Side-chain replacements in a minibinder against an oyster esterase domain protein

The target was an SGNH hydrolase-type esterase domain-containing protein from the Pacific oyster, Crassostrea gigas; the sequence used may represent a single domain. The binding site comprised an exposed β-strand, the helices on either side of it and several nearby loops.

Target sequence: MPKIKCLLKVEDPPNFLVLHCGGNNIPGDKGEKSVDLRLKINNTLVSFAKLLPDTVLVWSQILPCQHWRGGVDHEATDMVRKRLNSFVATALIRTGGKYIRYPEIQIDCPHLFAPDGVHLSELGNQFFLYRLQQGLQTFITKPTEKVSPKLGELGPWLCYD

Starting sequence of the 63-residue minibinder: MDSIEFDFRDGGTPAVREFLRRYQRHREKDKELLIFIHIRKNRIRILFVPDNADSIFAVLERR

Backbone model:
């Protein structure tokens, strides 16, 4: 049984549901293509929208890796990631969803990655968590915003000027 | 279930920072992340829901 359906038996529907997932599906398993992953994610988003009609869905961008598992072409695999994120953003924004970006987290910034090139370093996690918090604060305080800011003030949940 | 709750007026920085440390531990274990955010008046509750891709996408495969 899906964990979310079980949780909703004891929890009220949220105001926001943040989805940070899909990175472990890149590259796909043997025989699985990127178009299949896009369909899986889209159908998941449609199902969540039906299950949670009053909830704002928020896609948290799939992060890059310096090293992708499976001995693949890393640049081509990163392009699959970029296109997947763009696909999801377009689908969500059309339906009132939100999108969180991580502009600092780039493969050409090695200090943001752990030595394995897959996980974020401590500094990388600080940037990720800052942008996640900033994005959520933006959407809570400015409901017409659909995409997290590229630039913004550092701040906690009470960033009113 | 891991959750934090804070008053929007109080800033919530220490509670958010502690929640972020819990999230970092899940990222190190390659767990996917779903976050429930409930807003009631001036209160925000953040519920951390770690999961895996097969369970998340199984919503699609269960007819």
């Amino acid at each position: 049984m899906p964990k979310i359906k079980c949780l909703l038996k004891v929890e009220d529907p949220p105001n926001f549901l943040v989805l940070h997932c899909g990175g472990n599906n890149i590259p796909g398993d043997k025989g699985e293509k990127s178009v299949d992953l896009r369909l899986k994610i889209n159908n998941t988003l449609v199902s969540f929208a039906k299950l949670l009609p009053d909830t704002v869905l928020v896609w948290s961008q799939i992060l890059p890796c310096q090293h992708w598992r499976g001995g693949v072409d890393h640049e081509a695999t990163d392009m699959v990631r970029k296109r997947l994120n763009s696909f999801v953003a377009t689908a969500l924004i059309r339906t009132g969803g939100k999108y969180i970006r991580y502009p600092e987290i780039q493969i050409d910034c090695p200090h943001l990655f752990a030595p394995d090139g897959v996980h974020l370093s401590e500094l990388g996690n600080q940037f990720f968590l800052y942008r996640l918090q900033q994005g959520l604060q933006t959407f809570i305080t400015k409901p017409t915003e659909k995409v997290s800011p590229k630039l913004g003030e550092l701040g906690p949940w009470l960033c009113y000027d | 279930m891991d959750s934090i709750e804070f008053d929007f007026r109080d800033g919530g920085t220490p509670a958010v920072r502690e929640f972020l440390r819990r999230y970092q531990r899940h990222r190190e274990k390659d767990k996917e992340l779903l976050i429930f955010i409930h807003i009631r008046k001036n209160r925000i509750r953040i519920l951390f829901v770690p999961d895996n891709a097969d369970s998340i996408f199984a919503v699609l495969e269960r007819r």

In the starting model, the binder's second strand paired through backbone hydrogen bonds with target residues N15 to H20. The binder's first helix lay against the target helix bearing F128 and L129, and its third strand against the one bearing L7. All structures and outcomes described here were predicted by computer, and none was tested by experiment. Each candidate carried one replacement and was compared with the parent sequence, meaning the best design up to that point.

The first candidate carried Y23F, in the binder's first helix, where the tyrosine rested on target F128 and L129. With this replacement, binding was predicted to improve. The phenylalanine kept the contact with F128 and reached target L132 in place of L129, while binder F19 gained a contact with target L136. Removing the hydroxyl probably let the ring settle more comfortably into this nonpolar surface. Y23F became part of the parent sequence.

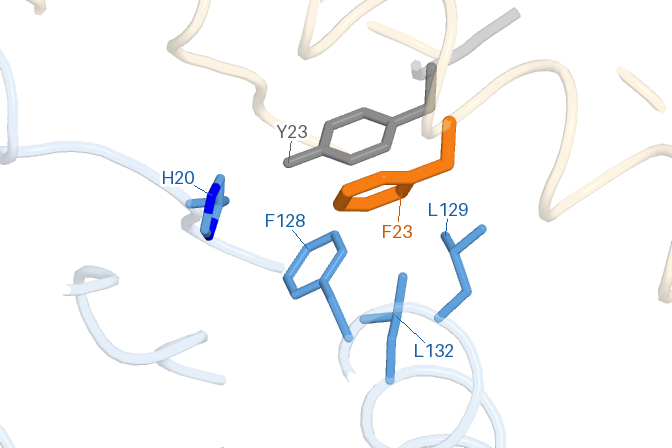
Y23F beside target H20, F128, L129 and L132, with the old side chain gray, the new one orange and target residues blue. Each close-up shows one of several predicted models, with close polar atoms joined by dashes; the description keeps to bonds found in a majority of the models.

F36H altered the binder's second strand, where the phenylalanine sat among target I4, L7, L8, P14 and L17. The model indicated a weaker interface, and F36 was retained. Histidine no longer reached L8, and binder L47 and V49 both lost touch with target L7. A smaller, more polar ring was probably a poor match for a pocket lined with hydrocarbon.

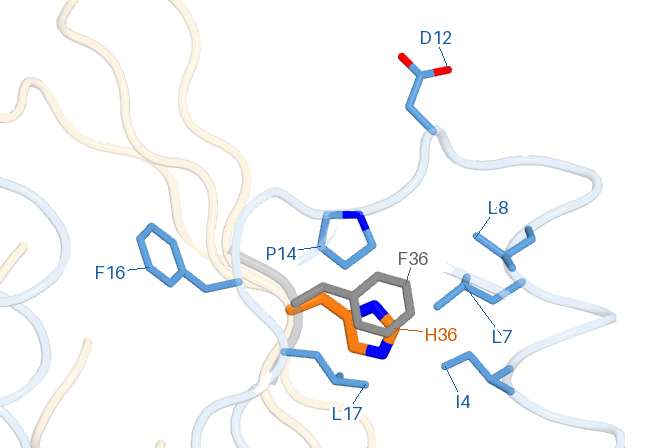
F36H among target I4, L7, L8, D12, P14, F16 and L17.

K31P fell in the loop after the binder's first helix, where the lysine only grazed target H20, N24 and H119. With proline in the sequence, predicted affinity was about the same, so the parent sequence stood. Proline still brushed H20 and N24. The loop apparently tolerated a more rigid residue, and the lysine had little contact to lose.

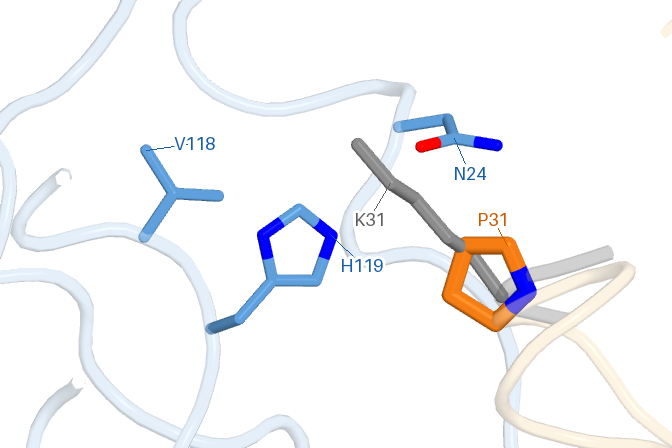
K31P near target N24, V118 and H119.

L60Q changed a loop residue near the binder's C-terminus that touched target M1, N43 and T44. The target was predicted to find this candidate an essentially unchanged partner, and it was set aside. Glutamine made no lasting contact, which suggested that the leucine's packing had contributed little.

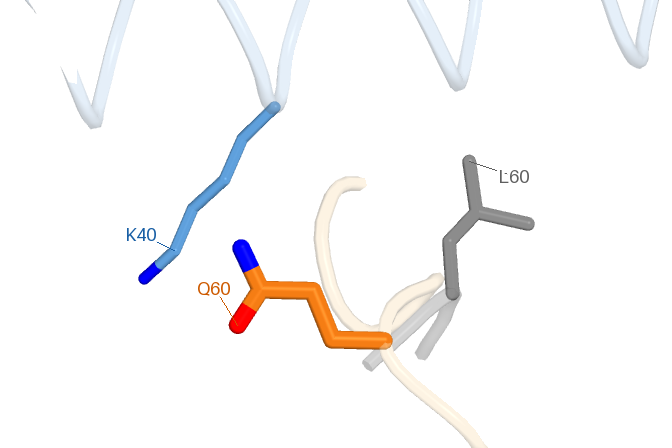
L60Q near target K40, with the old binder superimposed on the new pose.

I37L lay in the binder's second strand. The isoleucine formed backbone hydrogen bonds with target N15 and F16, and its side chain met F16 and L136. Predicted binding was little affected, and I37 stayed. Leucine preserved the strand pairing and the F16 contact while exchanging L136 for target I140, so either isomer seemed able to cover this hydrophobic patch.

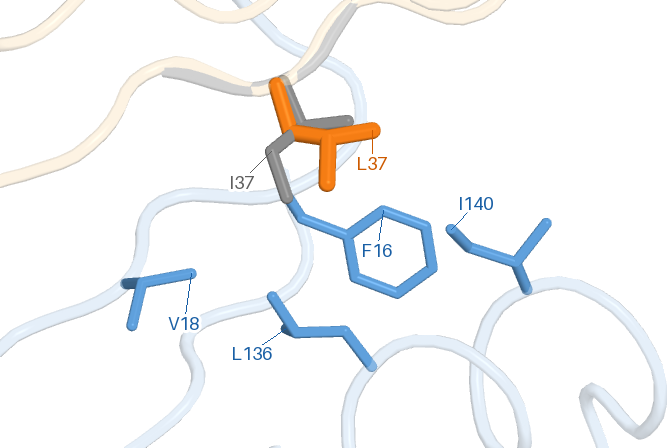
I37L with target F16, V18, L136 and I140.

V59L lengthened a binder loop residue that leaned on target P2. According to the model, the interface remained about as strong, and the replacement was not adopted. Leucine only skimmed target T44. Binder F57 lost contact with target G22 and I41 while binder L60 picked up I41, suggesting that the tail had rearranged without net benefit.

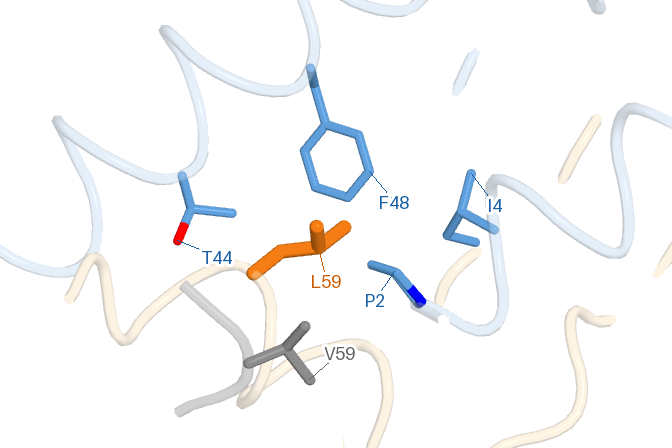
V59L with target P2, I4, T44 and F48, the old binder overlaid on the new pose.

D30E extended an acidic side chain at the end of the binder's first helix, where the aspartate made only glancing contact with target N24. Once glutamate was in place, computed affinity hardly differed, and D30 remained. The longer side chain kept the negative charge but found no steady partner on the target.

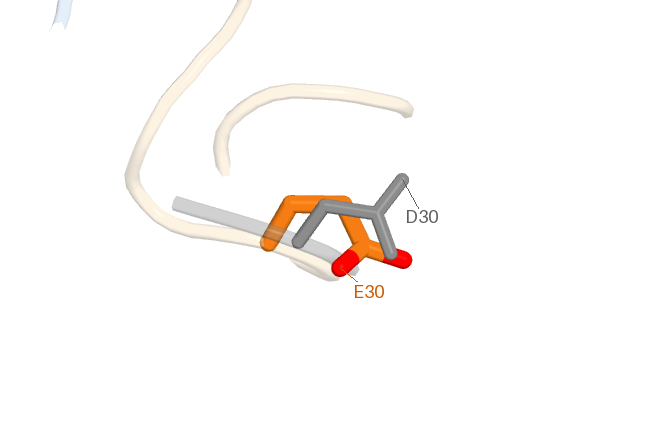
D30E, with no target residue close enough to be drawn.

R17A removed a long, charged side chain from the binder's first helix, one with no persistent target contact in the parent sequence. The candidate was expected to be neither a tighter nor a looser partner, and was not carried forward. Alanine also made no contact, and its compatibility with helices probably made the exchange easy to accommodate.

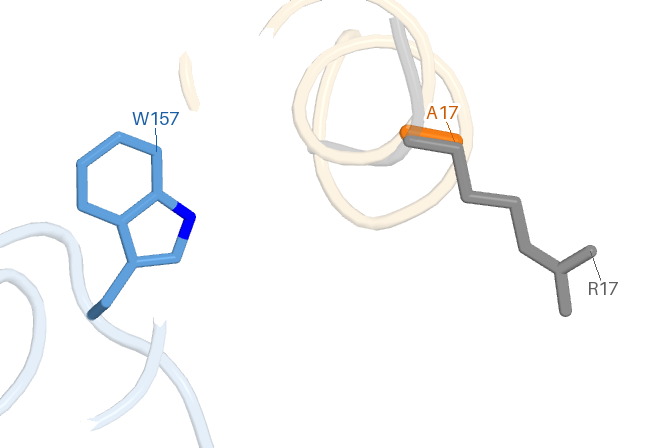
R17A near target W157.

I35Y placed an aromatic ring in the binder's second strand, where isoleucine both hydrogen-bonded through its backbone to target V18 and lay against that residue's side chain. Binding was predicted to be compromised, so I35 was kept. Tyrosine preserved both interactions, but the binder's first helix shifted its contacts: F19, L20 and F23 lost target L136, Q133 and L132, respectively. The bulky ring may have crowded the helix out of its preferred position.

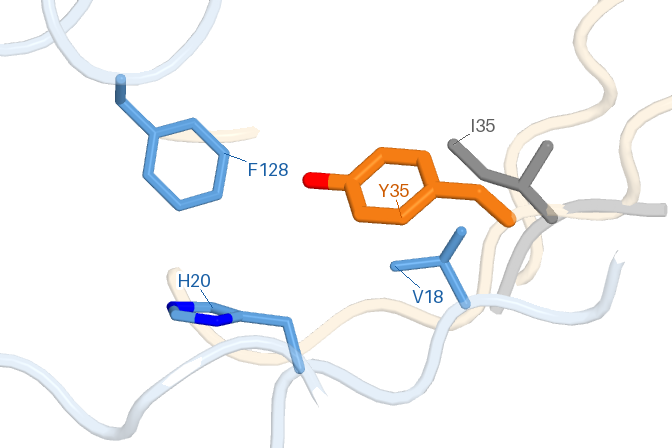
I35Y beside target V18, H20 and F128.

D51A removed a charge from the loop after the binder's third strand. In the parent sequence, this aspartate had no stable contact with the target. The model left the strength of the interface essentially intact, and the parent sequence was unchanged. Alanine made no contact either, consistent with a peripheral position.

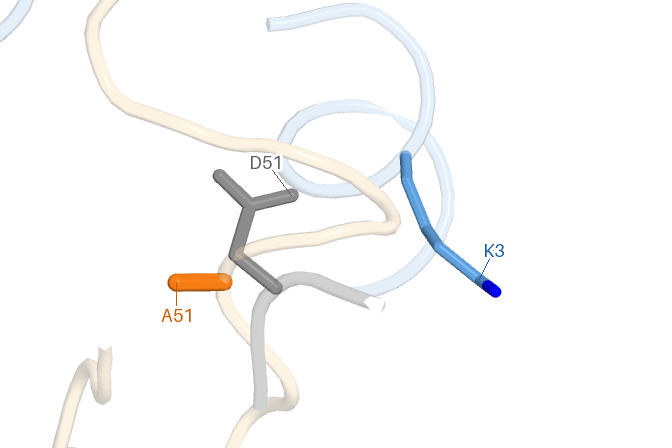
D51A near target K3.

V16I enlarged a residue of the binder's first helix that touched target Q133 and W157. With isoleucine present, affinity was predicted to be much the same, and valine was retained. The new side chain met the same partners, so the added carbon apparently fitted without supplying useful packing.

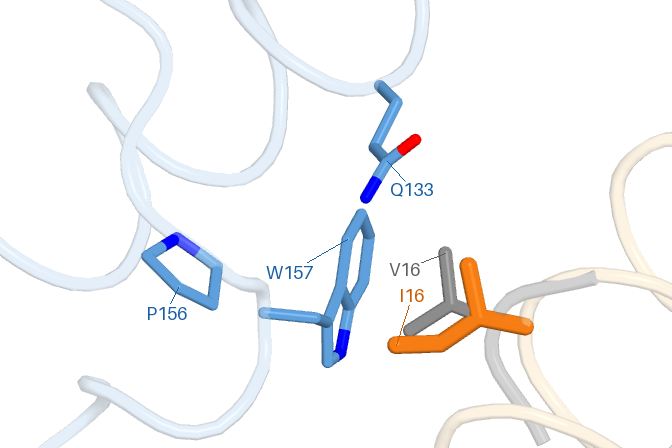
V16I with target Q133, P156 and W157.

S55D introduced a charge into the binder's C-terminal loop, at a serine with no regular target contact. In the prediction, the target found this an equivalent partner, and the replacement was dropped. The aspartate's backbone formed a hydrogen bond with that of target M1, while binder R27 lost contact with target H20. A bond to a probably mobile chain end may have been worth little.

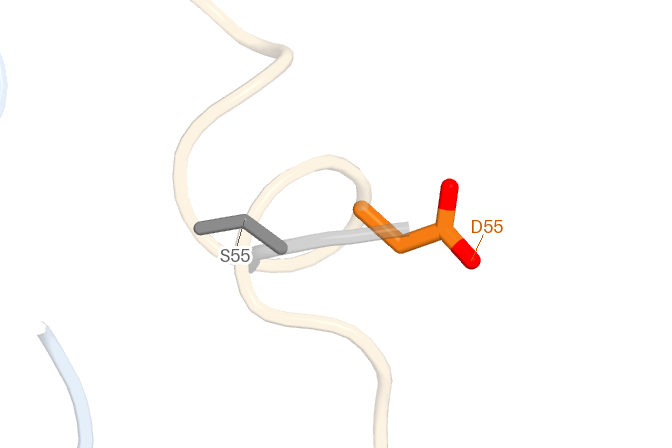
S55D, with the old binder superimposed on the new pose and no target residue near enough to be drawn.

L47K put a positive charge in the binder's third strand, where leucine lay against target L7 and E11. Modelled binding suffered, and L47 stayed. Lysine formed a salt bridge with E11 but gave up the contact with L7. An exposed ion pair must compete with water, and this one probably could not repay the lost hydrophobic packing.

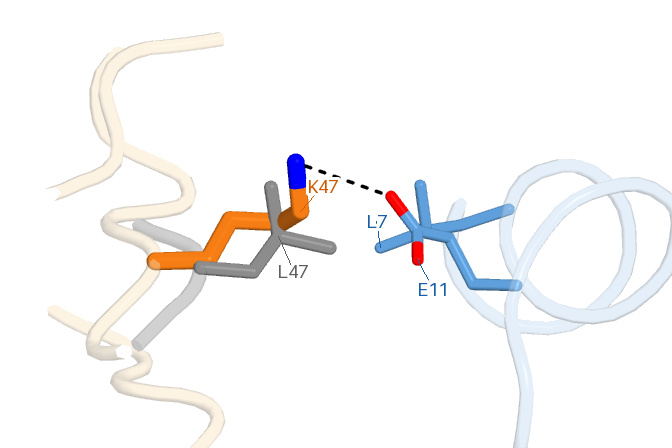
L47K beside target L7 and E11.

R27Y changed a residue in the binder's first helix that rested on target H20 and F128 and hydrogen-bonded to target N125. The model indicated a stronger interface. Tyrosine gave up that hydrogen bond but kept H20 and F128 and added target L63. Nearby, binder D30 and K31 gained hydrogen bonds to target N24 and the backbone of target V118, respectively. A flat, rigid ring probably filled this partly aromatic surface better than a flexible, charged chain. R27Y joined Y23F in the parent sequence.

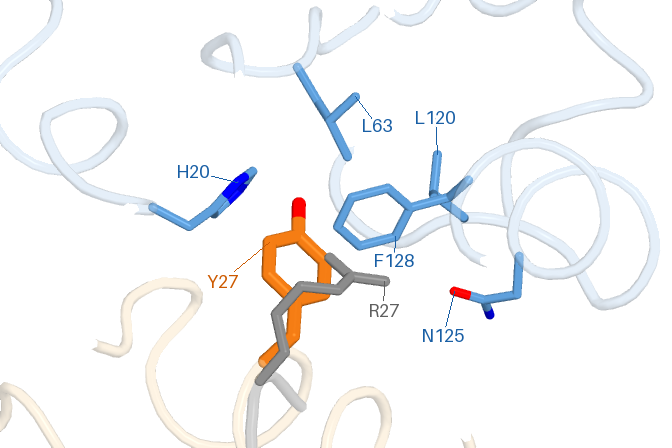
R27Y with target H20, L63, L120, N125 and F128.

V49G removed the side chain of a residue in the binder's third strand that touched target L7. Once glycine was in the sequence, predicted affinity was far lower, and the candidate was rejected. Position 49 lost its target contact, and binder L47 also came away from L7. Glycine favors β-strands much less than valine does, so the replacement may have loosened the strand as well as uncovering the target's leucine.

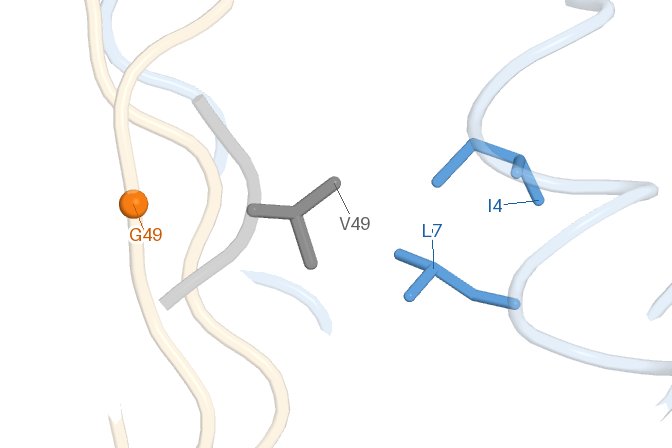
V49G near target I4 and L7.

F6E exchanged an aromatic residue for an acidic one in the binder's first strand, where the phenylalanine lay against target W157. The target was predicted to find this a much looser partner, so F6 was kept. Glutamate made no steady contact, and binder F19 lost target L136. A carboxylate could not reproduce the packing between rings, and may also have disturbed the binder's own hydrophobic core.

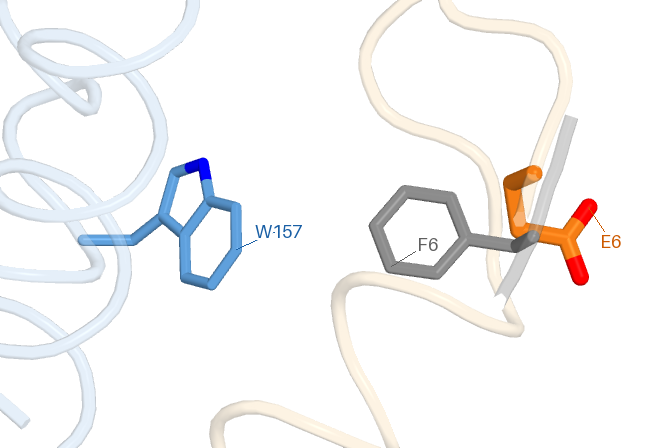
F6E beside target W157.

V59F returned to the binder's C-terminal loop, where the valine had no consistent target contact in the current parent sequence. Binding was predicted to weaken, and V59 remained. Phenylalanine reached target M1, but binder F19 lost target L136 and binder Y27 lost target L63. Since leucine had been tolerated here, the larger ring may have shifted the binder's seating, although the local contacts did not explain these distant losses.

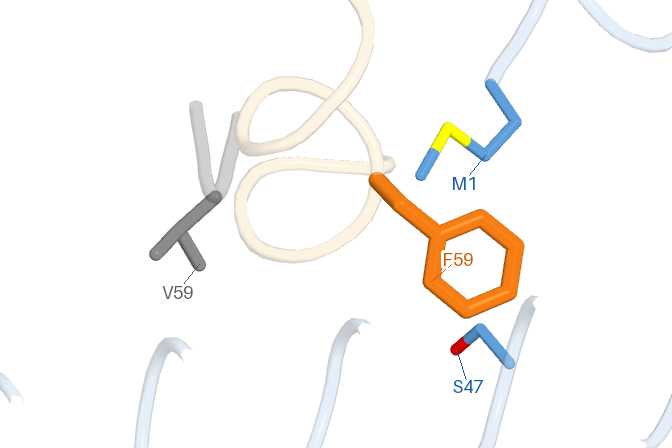
V59F near target M1 and S47, with the old binder overlaid on the new pose.

The best design overall therefore carried Y23F and R27Y. It was predicted to bind far better than the starting design, and its interface was modelled with confidence.

Final sequence: MDSIEFDFRDGGTPAVREFLRRFQRHYEKDKELLIFIHIRKNRIRILFVPDNADSIFAVLERR

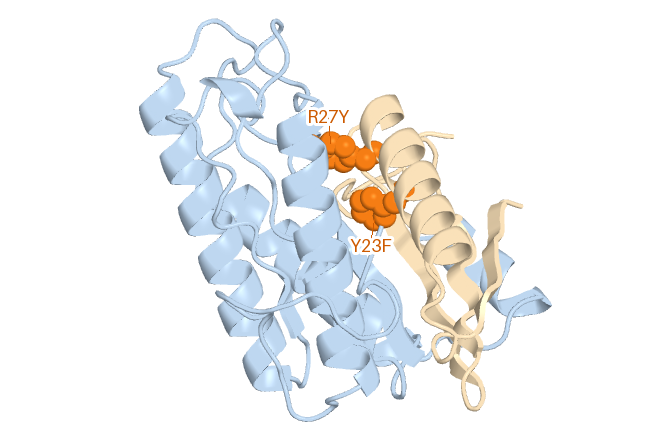
The final complex, with the target pale blue, the binder pale orange and the side chains that differ from the start shown as orange spheres.

For this target, the predictions favored a binder that paired its strand at positions 33 to 37 with the target's exposed strand and packed hydrophobic side chains on both sides. On one side, binder F36 filled the pocket around target I4, L7, L8, P14 and L17, while binder L47 and V49 covered target L7. On the other, phenylalanine at binder position 23 suited target F128 and L132, tyrosine at 27 suited target H20, L63 and F128, and binder F6 met target W157. Aliphatic residues served at binder positions 16, 35 and 37, with isoleucine preferred to tyrosine at 35.

The predictions argued against polar or charged residues at binder positions 6, 36 and 47, even where a salt bridge resulted, and against glycine at 49 or an added aromatic ring at 35 or 59. The replacements tried at binder positions 17, 30, 31, 51, 55 and 60 made little difference. The predicted gains came from matching aromatic rings to the surface around target F128 while leaving the strand pairing and hydrophobic anchors in place.